# Design review: a minibinder against a bacterial PH domain-containing protein

## The starting design and how it sits

The starting design is a 69-residue minibinder against a PH domain-containing protein from bacterial candidate phyla.

Target sequence, possibly a single domain: MFSQGEREEVERWLRNFVTSHAKRESPRVEVVVAAEGPRDGRCYAVRLRLGERSAPSPGEEALELPFAEVAEGRSRMAWCEGLAARVRAMARELGEGGRGERKSA

Starting binder sequence: SLSEEDKEFLQQTLDAVLKKLKKNGSIEEIRKKLEKFFEWFKKMFPEFKNFEIYLEEKNGNLVPRVREV

The predicted pose of the binder on its target:
């Protein structure tokens, strides 16, 4: 369905979207986006990193977003709001964990 | 001013929205929906707050454009 050029274009969009929302919560967060292989349903895999820490945690699966879902969702308000909320939650979790041993309430 | 990455991000988004909208509706209806989307989009991405969109017809094709206000 997607050409390599289309996947790269949508990947750049996703990275920009995720980076914008993640850095509002924690300016030092690094965004990692990788394209998964065909066996896994042709998805992007998204993680946030802060130093050696990550969200999702290393023992958890990355945030997986199908290529077609991202391509379609970028034109939909509700989808964008949902993804933004997930990204902000991930960044917040990462920032809280990075401030020592503080426990969430 | 916007970085090249920000310009690409904005243009990709508007192109995707317009492509979806062109499947249905008159030019005026499409423009109205695109403007509504962009007003919402600026809430999510305040770096674009000083921009407005317009539709340009070029060689029979609608193209979304932006300009700084």
């Amino acid at each position: 369905m997607f050409s390599q050029g289309e996947r790269e274009e949508v990947e750049r969009w996703l990275r920009n979207f995720v980076t914008s929302h993640a850095k509002r919560e924690s300016p030092r967060v690094e965004v990692v986006v990788a394209a998964e292989g065909p066996r896994d349903g042709r998805c992007y895999a998204v993680r946030l990193r802060l130093g050696e820490r990550s969200a999702p945690s290393p023992g958890e699966e990355a945030l997986e977003l199908p290529f077609a879902e991202v391509a379609e969702g970028r034109s939909r308000m509700a989808w964008c709001e949902g993804l933004a909320a997930r990204v902000r939650a991930m960044a917040r979790e990462l920032g809280e964990g990075g401030r020592g041993e503080r426990k969430s309430a | 001013s916007l970085s090249e990455e920000d310009k690409e991000f904005l243009q990709q988004t508007l192109d995707a929205v317009l492509k979806k909208l062109k499947k249905n509706g008159s030019i005026e209806e499409i423009r109205k929906k695109l403007e509504k989307f962009f007003e919402w989009f600026k809430k999510m991405f305040p770096e674009f707050k000083n921009f407005e969109i317009y539709l340009e017809e070029k060689n029979g094709n609608l193209v979304p454009r932006v300009r700084e206000v």

All structures here are computed predictions, and each outcome is a calculated assessment of the interface, not a measurement.

Two binder helices lie across a mostly helical site. The first covers target R12, W13, N16 and F17 and reaches the R74–R76 stretch. The second, with the loop after it, meets target M77, C80 and E81 on one side and F17, S20, H21 and R24 on the other. Mutations are always in the binder, and each mutant is compared with the working design, the best so far.

## The two helical faces

In the L34M/W40E mutant, L34 has no steady target contact to lose, while W40 lies against target M77, C80 and E81 and hydrogen-bonds to E81. The pair is expected to help and becomes the working design. E40 touches only target M77, which binder F41 now also reaches. Removing the bulky indole may let the helix settle, though neither mutation is tested alone.

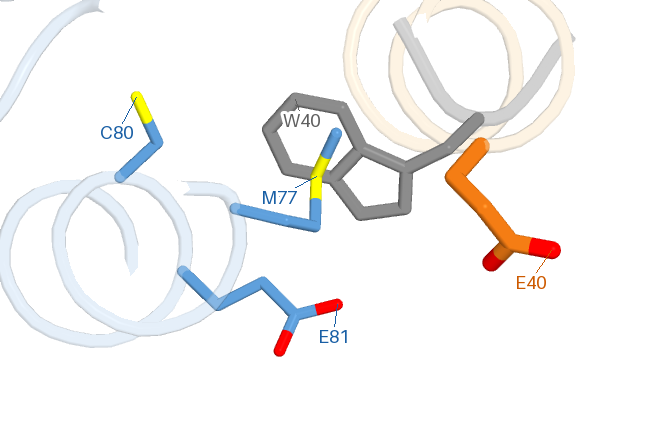
W40E beside target M77, C80 and E81, with the old side chain gray, the new one orange and target residues blue. Only one of the repeated predictions is pictured each time, with dashes for its possible hydrogen bonds; the text follows the consensus of the predictions, so the two can differ.

F9M/V66T replaces a ring resting on target W13, N16 and F17, along with a strand valine that has no regular partner. No real change is expected, so the working design stands. M9 touches the same three residues, suggesting that a flexible hydrophobic chain can stand in for the ring.

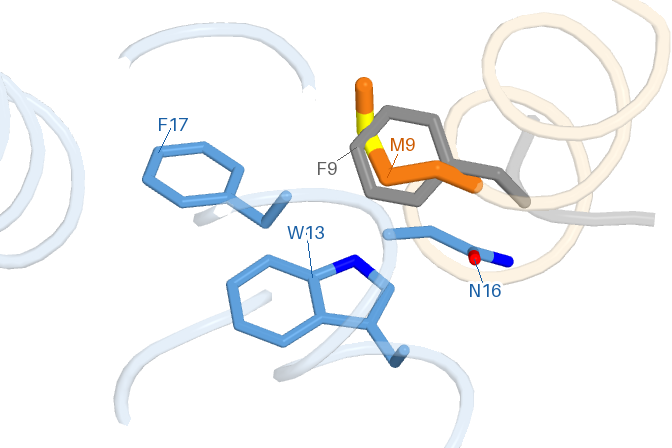
F9M with target W13, N16 and F17.

Q12M/F37L alters both helices, where Q12 meets target E9 and W13 and F37 covers target S75 and M77. This is expected to hurt badly. M12 adds target R12, but L37 only grazes M77, and binder M44 loses its backbone hydrogen bond to target R24. Leucine may be too small to seat the second helix, although the two mutations cannot be separated.

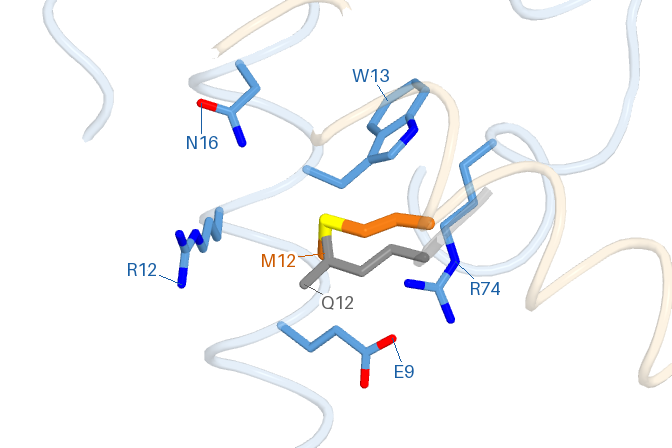
Q12M among target E9, R12, W13 and R74.

M44F changes a methionine that touches target C80 and E81 and bonds through its backbone to R24. The mutation is expected to hurt severely. No reliable bound arrangement emerges, perhaps because a rigid ring fits poorly where methionine can bend.

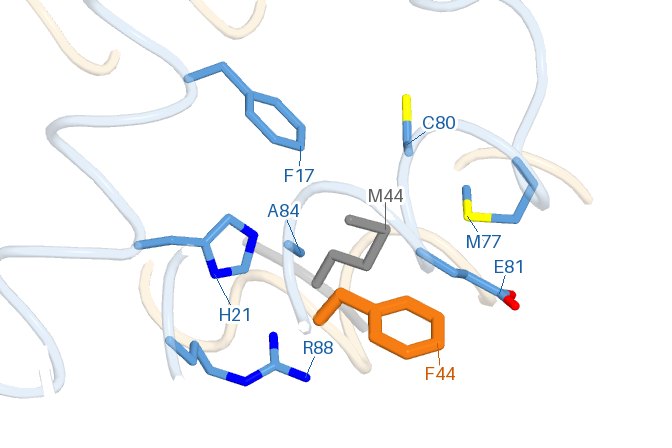
M44F near target F17, H21, C80 and E81.

E8P/E40P replaces two helical glutamates, the first salt-bridged to target R12 and the second touching M77. The prediction is that they hurt greatly, and the binder cannot be placed with confidence. Proline lacks the backbone NH needed for helical hydrogen bonding, so either helix could be distorted.

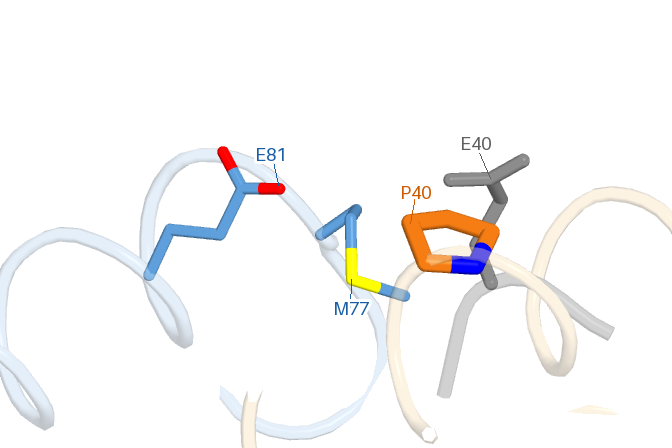
E40P beside target M77 and E81.

## The edge at target S75 and R76

K20R changes a first-helix lysine that only brushes target E72, S75 and R76. It is expected to help and is carried forward. R20 hydrogen-bonds to both the backbone and side chain of target S75 and lies against R76. The guanidinium group offers several donors, which probably outweigh the nearby positive charge.

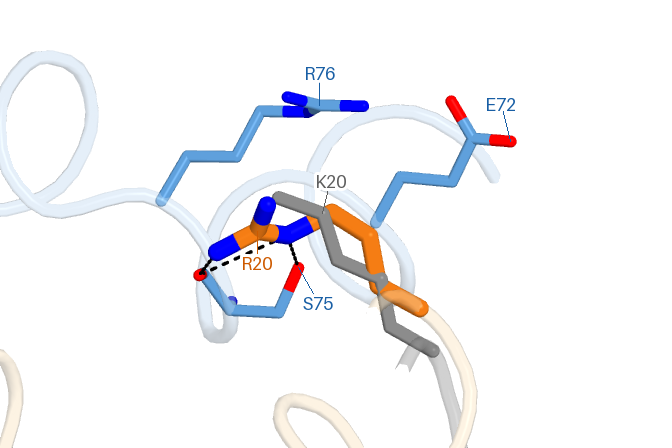
K20R with target E72, S75 and R76.

R20K/Y54E exchanges that arginine, with its hold on target S75 and R76, and a strand tyrosine without steady target contact. Together they are expected to hurt considerably. K20 again just skims the site, and binder M44 loses target F17 and H21. The missing hydrogen bonds likely explain part of the loss, while Y54E might disturb the binder's own fold.

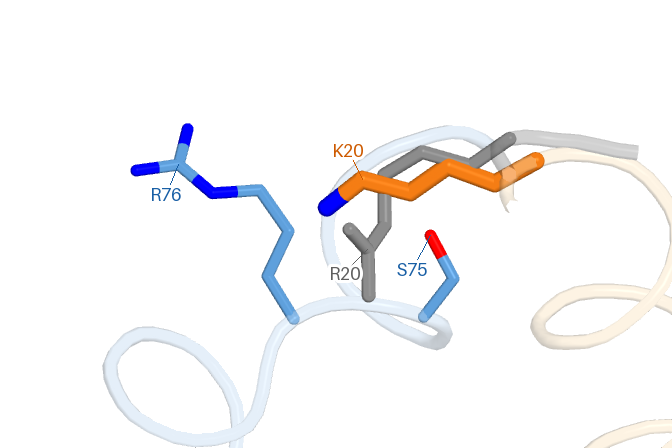
R20K beside target S75 and R76.

## The end of the second helix and its loop

In M44F/E68R, the outgoing methionine contacts target F17, H21, C80, E81 and, through its backbone, R24; binder E68 has no consistent partner. This mutant is expected to hurt. F44 gains target M77 but gives up F17 and C80, again suggesting an awkward fit for the ring.

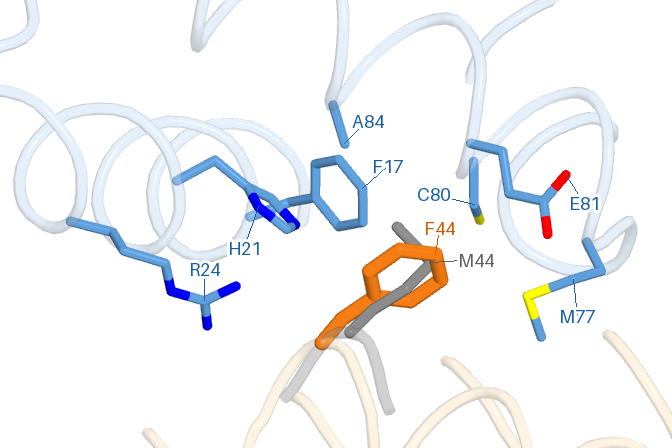
M44F among target F17, H21, R24, M77, C80 and E81.

G25Y/F45M changes two loop residues: G25 makes no lasting target contact, and F45 rests on target F17, S20 and H21. Expected to help, both enter the working design. M45 keeps those partners, and Y25 finds none. Nearby, binder M44 reaches target A84, binder P46 meets target R24, and binder E47 hydrogen-bonds to target S20. A more pliable residue 45 may let the loop draw closer, though Y25 could contribute indirectly.

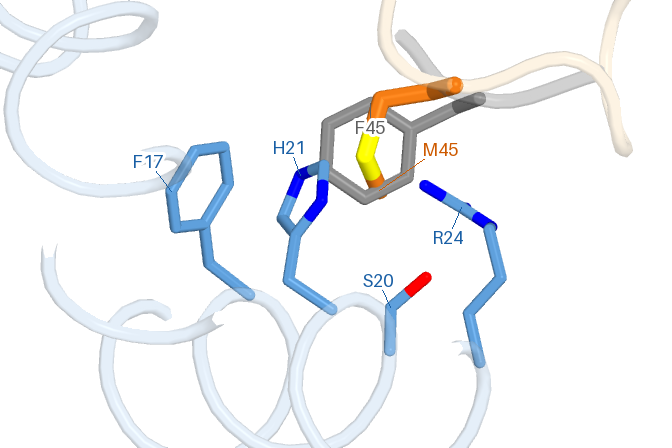
F45M with target F17, S20, H21 and R24.

## Around target W13 and M77

Q12L/P46E removes a glutamine that touches target E9 and W13 and now hydrogen-bonds to R74, plus the proline against target R24. The combination is expected to hurt sharply. L12 touches target R12 and W13, E46 has no steady contact, and binder M44 loses its backbone bond to target R24. The proline may have held the loop in shape, but leucine could share the blame.

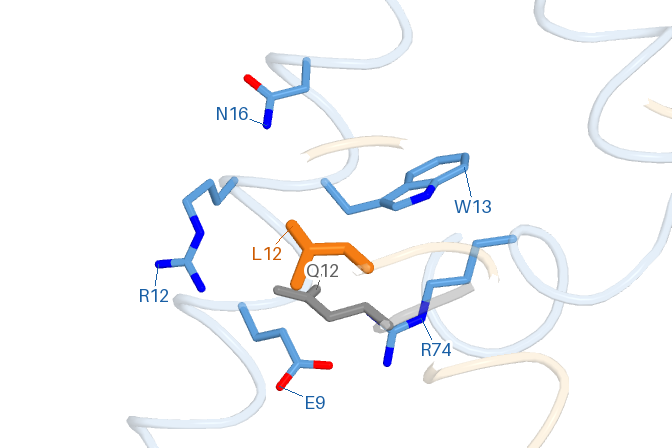
Q12L among target E9, R12, W13 and R74.

Q12A shortens the same glutamine between target E9, W13 and R74. It is expected neither to help nor to hurt, and Q12 stays. Alanine scarcely reaches those residues, so the glutamine's contacts appear dispensable. The earlier losses involving this position therefore more likely reflect the partner mutations or a poor fit of larger nonpolar chains.

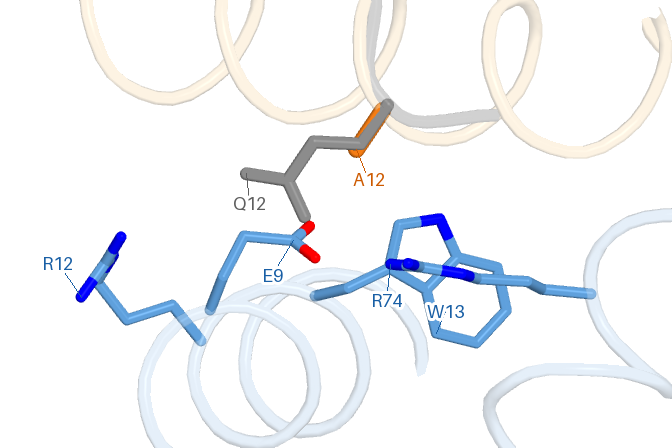
Q12A with target E9, R12, W13 and R74.

F9M/M44F swaps residue types between F9, on target W13, N16 and F17, and M44, among target F17, H21, C80, E81 and A84. The swap is expected to hurt. Both positions keep their partners and F44 adds target M77, but binder M45 loses target F17. Since F9M was tolerated earlier, the ring at 44 is the likelier cause, possibly by crowding its neighbor.

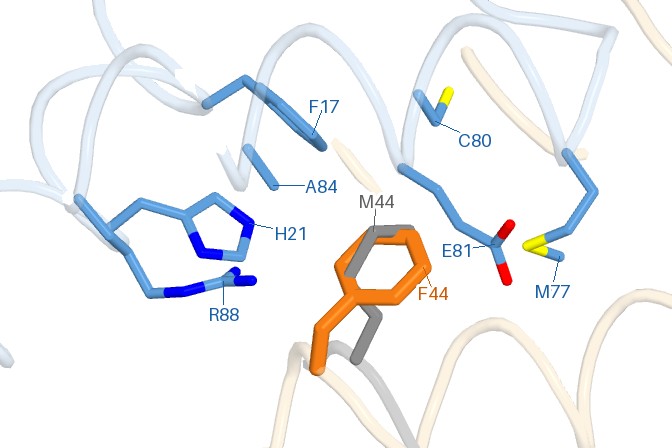
M44F among target F17, H21, M77, C80, E81 and A84.

F37R replaces the ring spanning target S75, R76 and M77, a change expected to hurt. R37 hydrogen-bonds to the backbone of target R74 and still touches M77, but binder F41 loses its contact there. One polar bond seems poor compensation for broad aromatic packing.

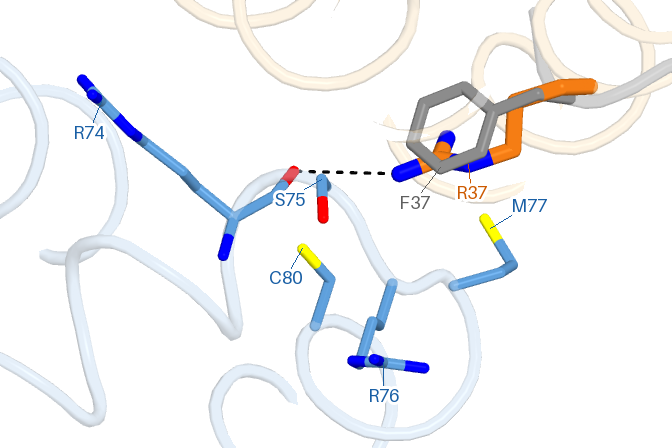
F37R beside target R74, S75, R76 and M77.

F9S/V17H changes the ring on target W13, N16 and F17 and the valine against target S75. These mutations are expected to hurt a great deal, and no trustworthy binding pose results. Making both positions more polar probably erodes the first helix's hydrophobic face.

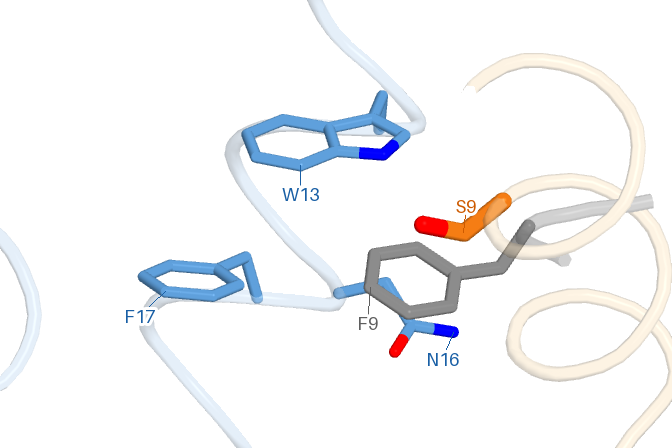
F9S, laid onto the earlier design's pose, with target W13, N16 and F17.

E8F/F41Y alters the salt bridge to target R12 and a ring touching target M77. The expected effect is neutral, and neither mutation is kept. F8 lies against target E9 and R12, Y41 retains M77, and binder E5 takes over the salt bridge, which may offset its loss.

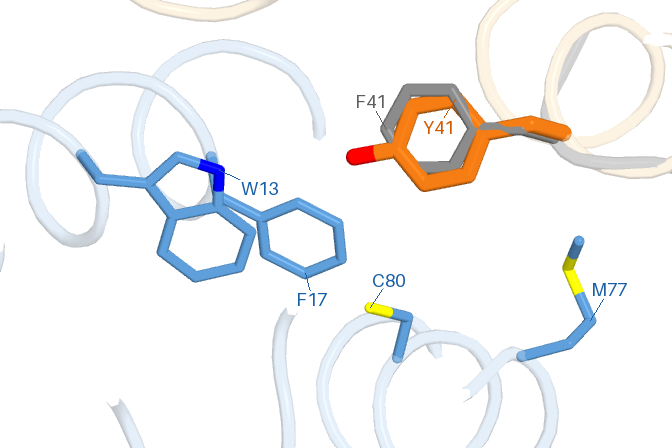
F41Y near target W13, F17, M77 and C80.

D6S changes an aspartate in marginal contact with target N16. Predicted binding is about the same, and the working design is retained. S6 has no steady partner, as fits a peripheral position, and the contact shifts elsewhere appear to matter little.

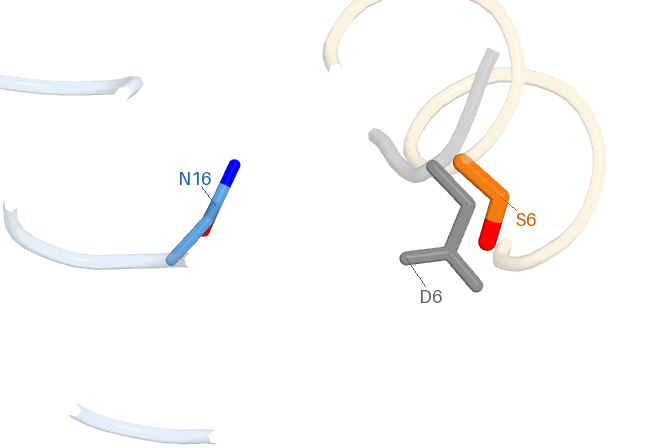
D6S beside target N16.

## The whole interface

The best design carries K20R/G25Y/L34M/W40E/F45M. Together these are expected to help greatly over the start, and the interface is predicted with confidence.

Final binder sequence: SLSEEDKEFLQQTLDAVLKRLKKNYSIEEIRKKMEKFFEEFKKMMPEFKNFEIYLEEKNGNLVPRVREV

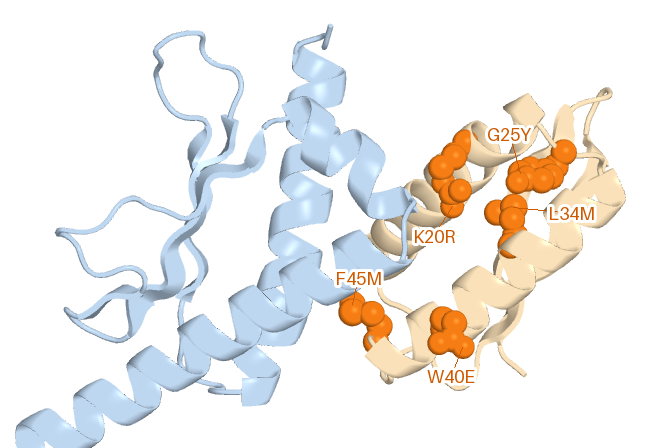
The final complex, with the target pale blue, the binder pale orange and side chains that differ from the start as orange spheres.

The predictions favor a hydrophobic center over target W13, F17 and M77. In the binder, that means phenylalanine or methionine at 9, phenylalanine at 37 and flexible methionine at 44. Methionine at 45 and glutamate in place of tryptophan at 40 also look favorable, though each arrives with a second mutation. At the edges, the models favor binder R20 bonding to target S75, and the binder's P46–E47 loop against target S20 and R24. Binder positions 6, 8 and 41 allow some latitude, and 12 accepts alanine.

The predictions argue against phenylalanine at binder position 44, leucine or arginine at 37, prolines within the contact helices, and polar residues at 9 and 17 together. Added contacts alone are a poor guide, since a side chain that gains a partner can cost its neighbors theirs.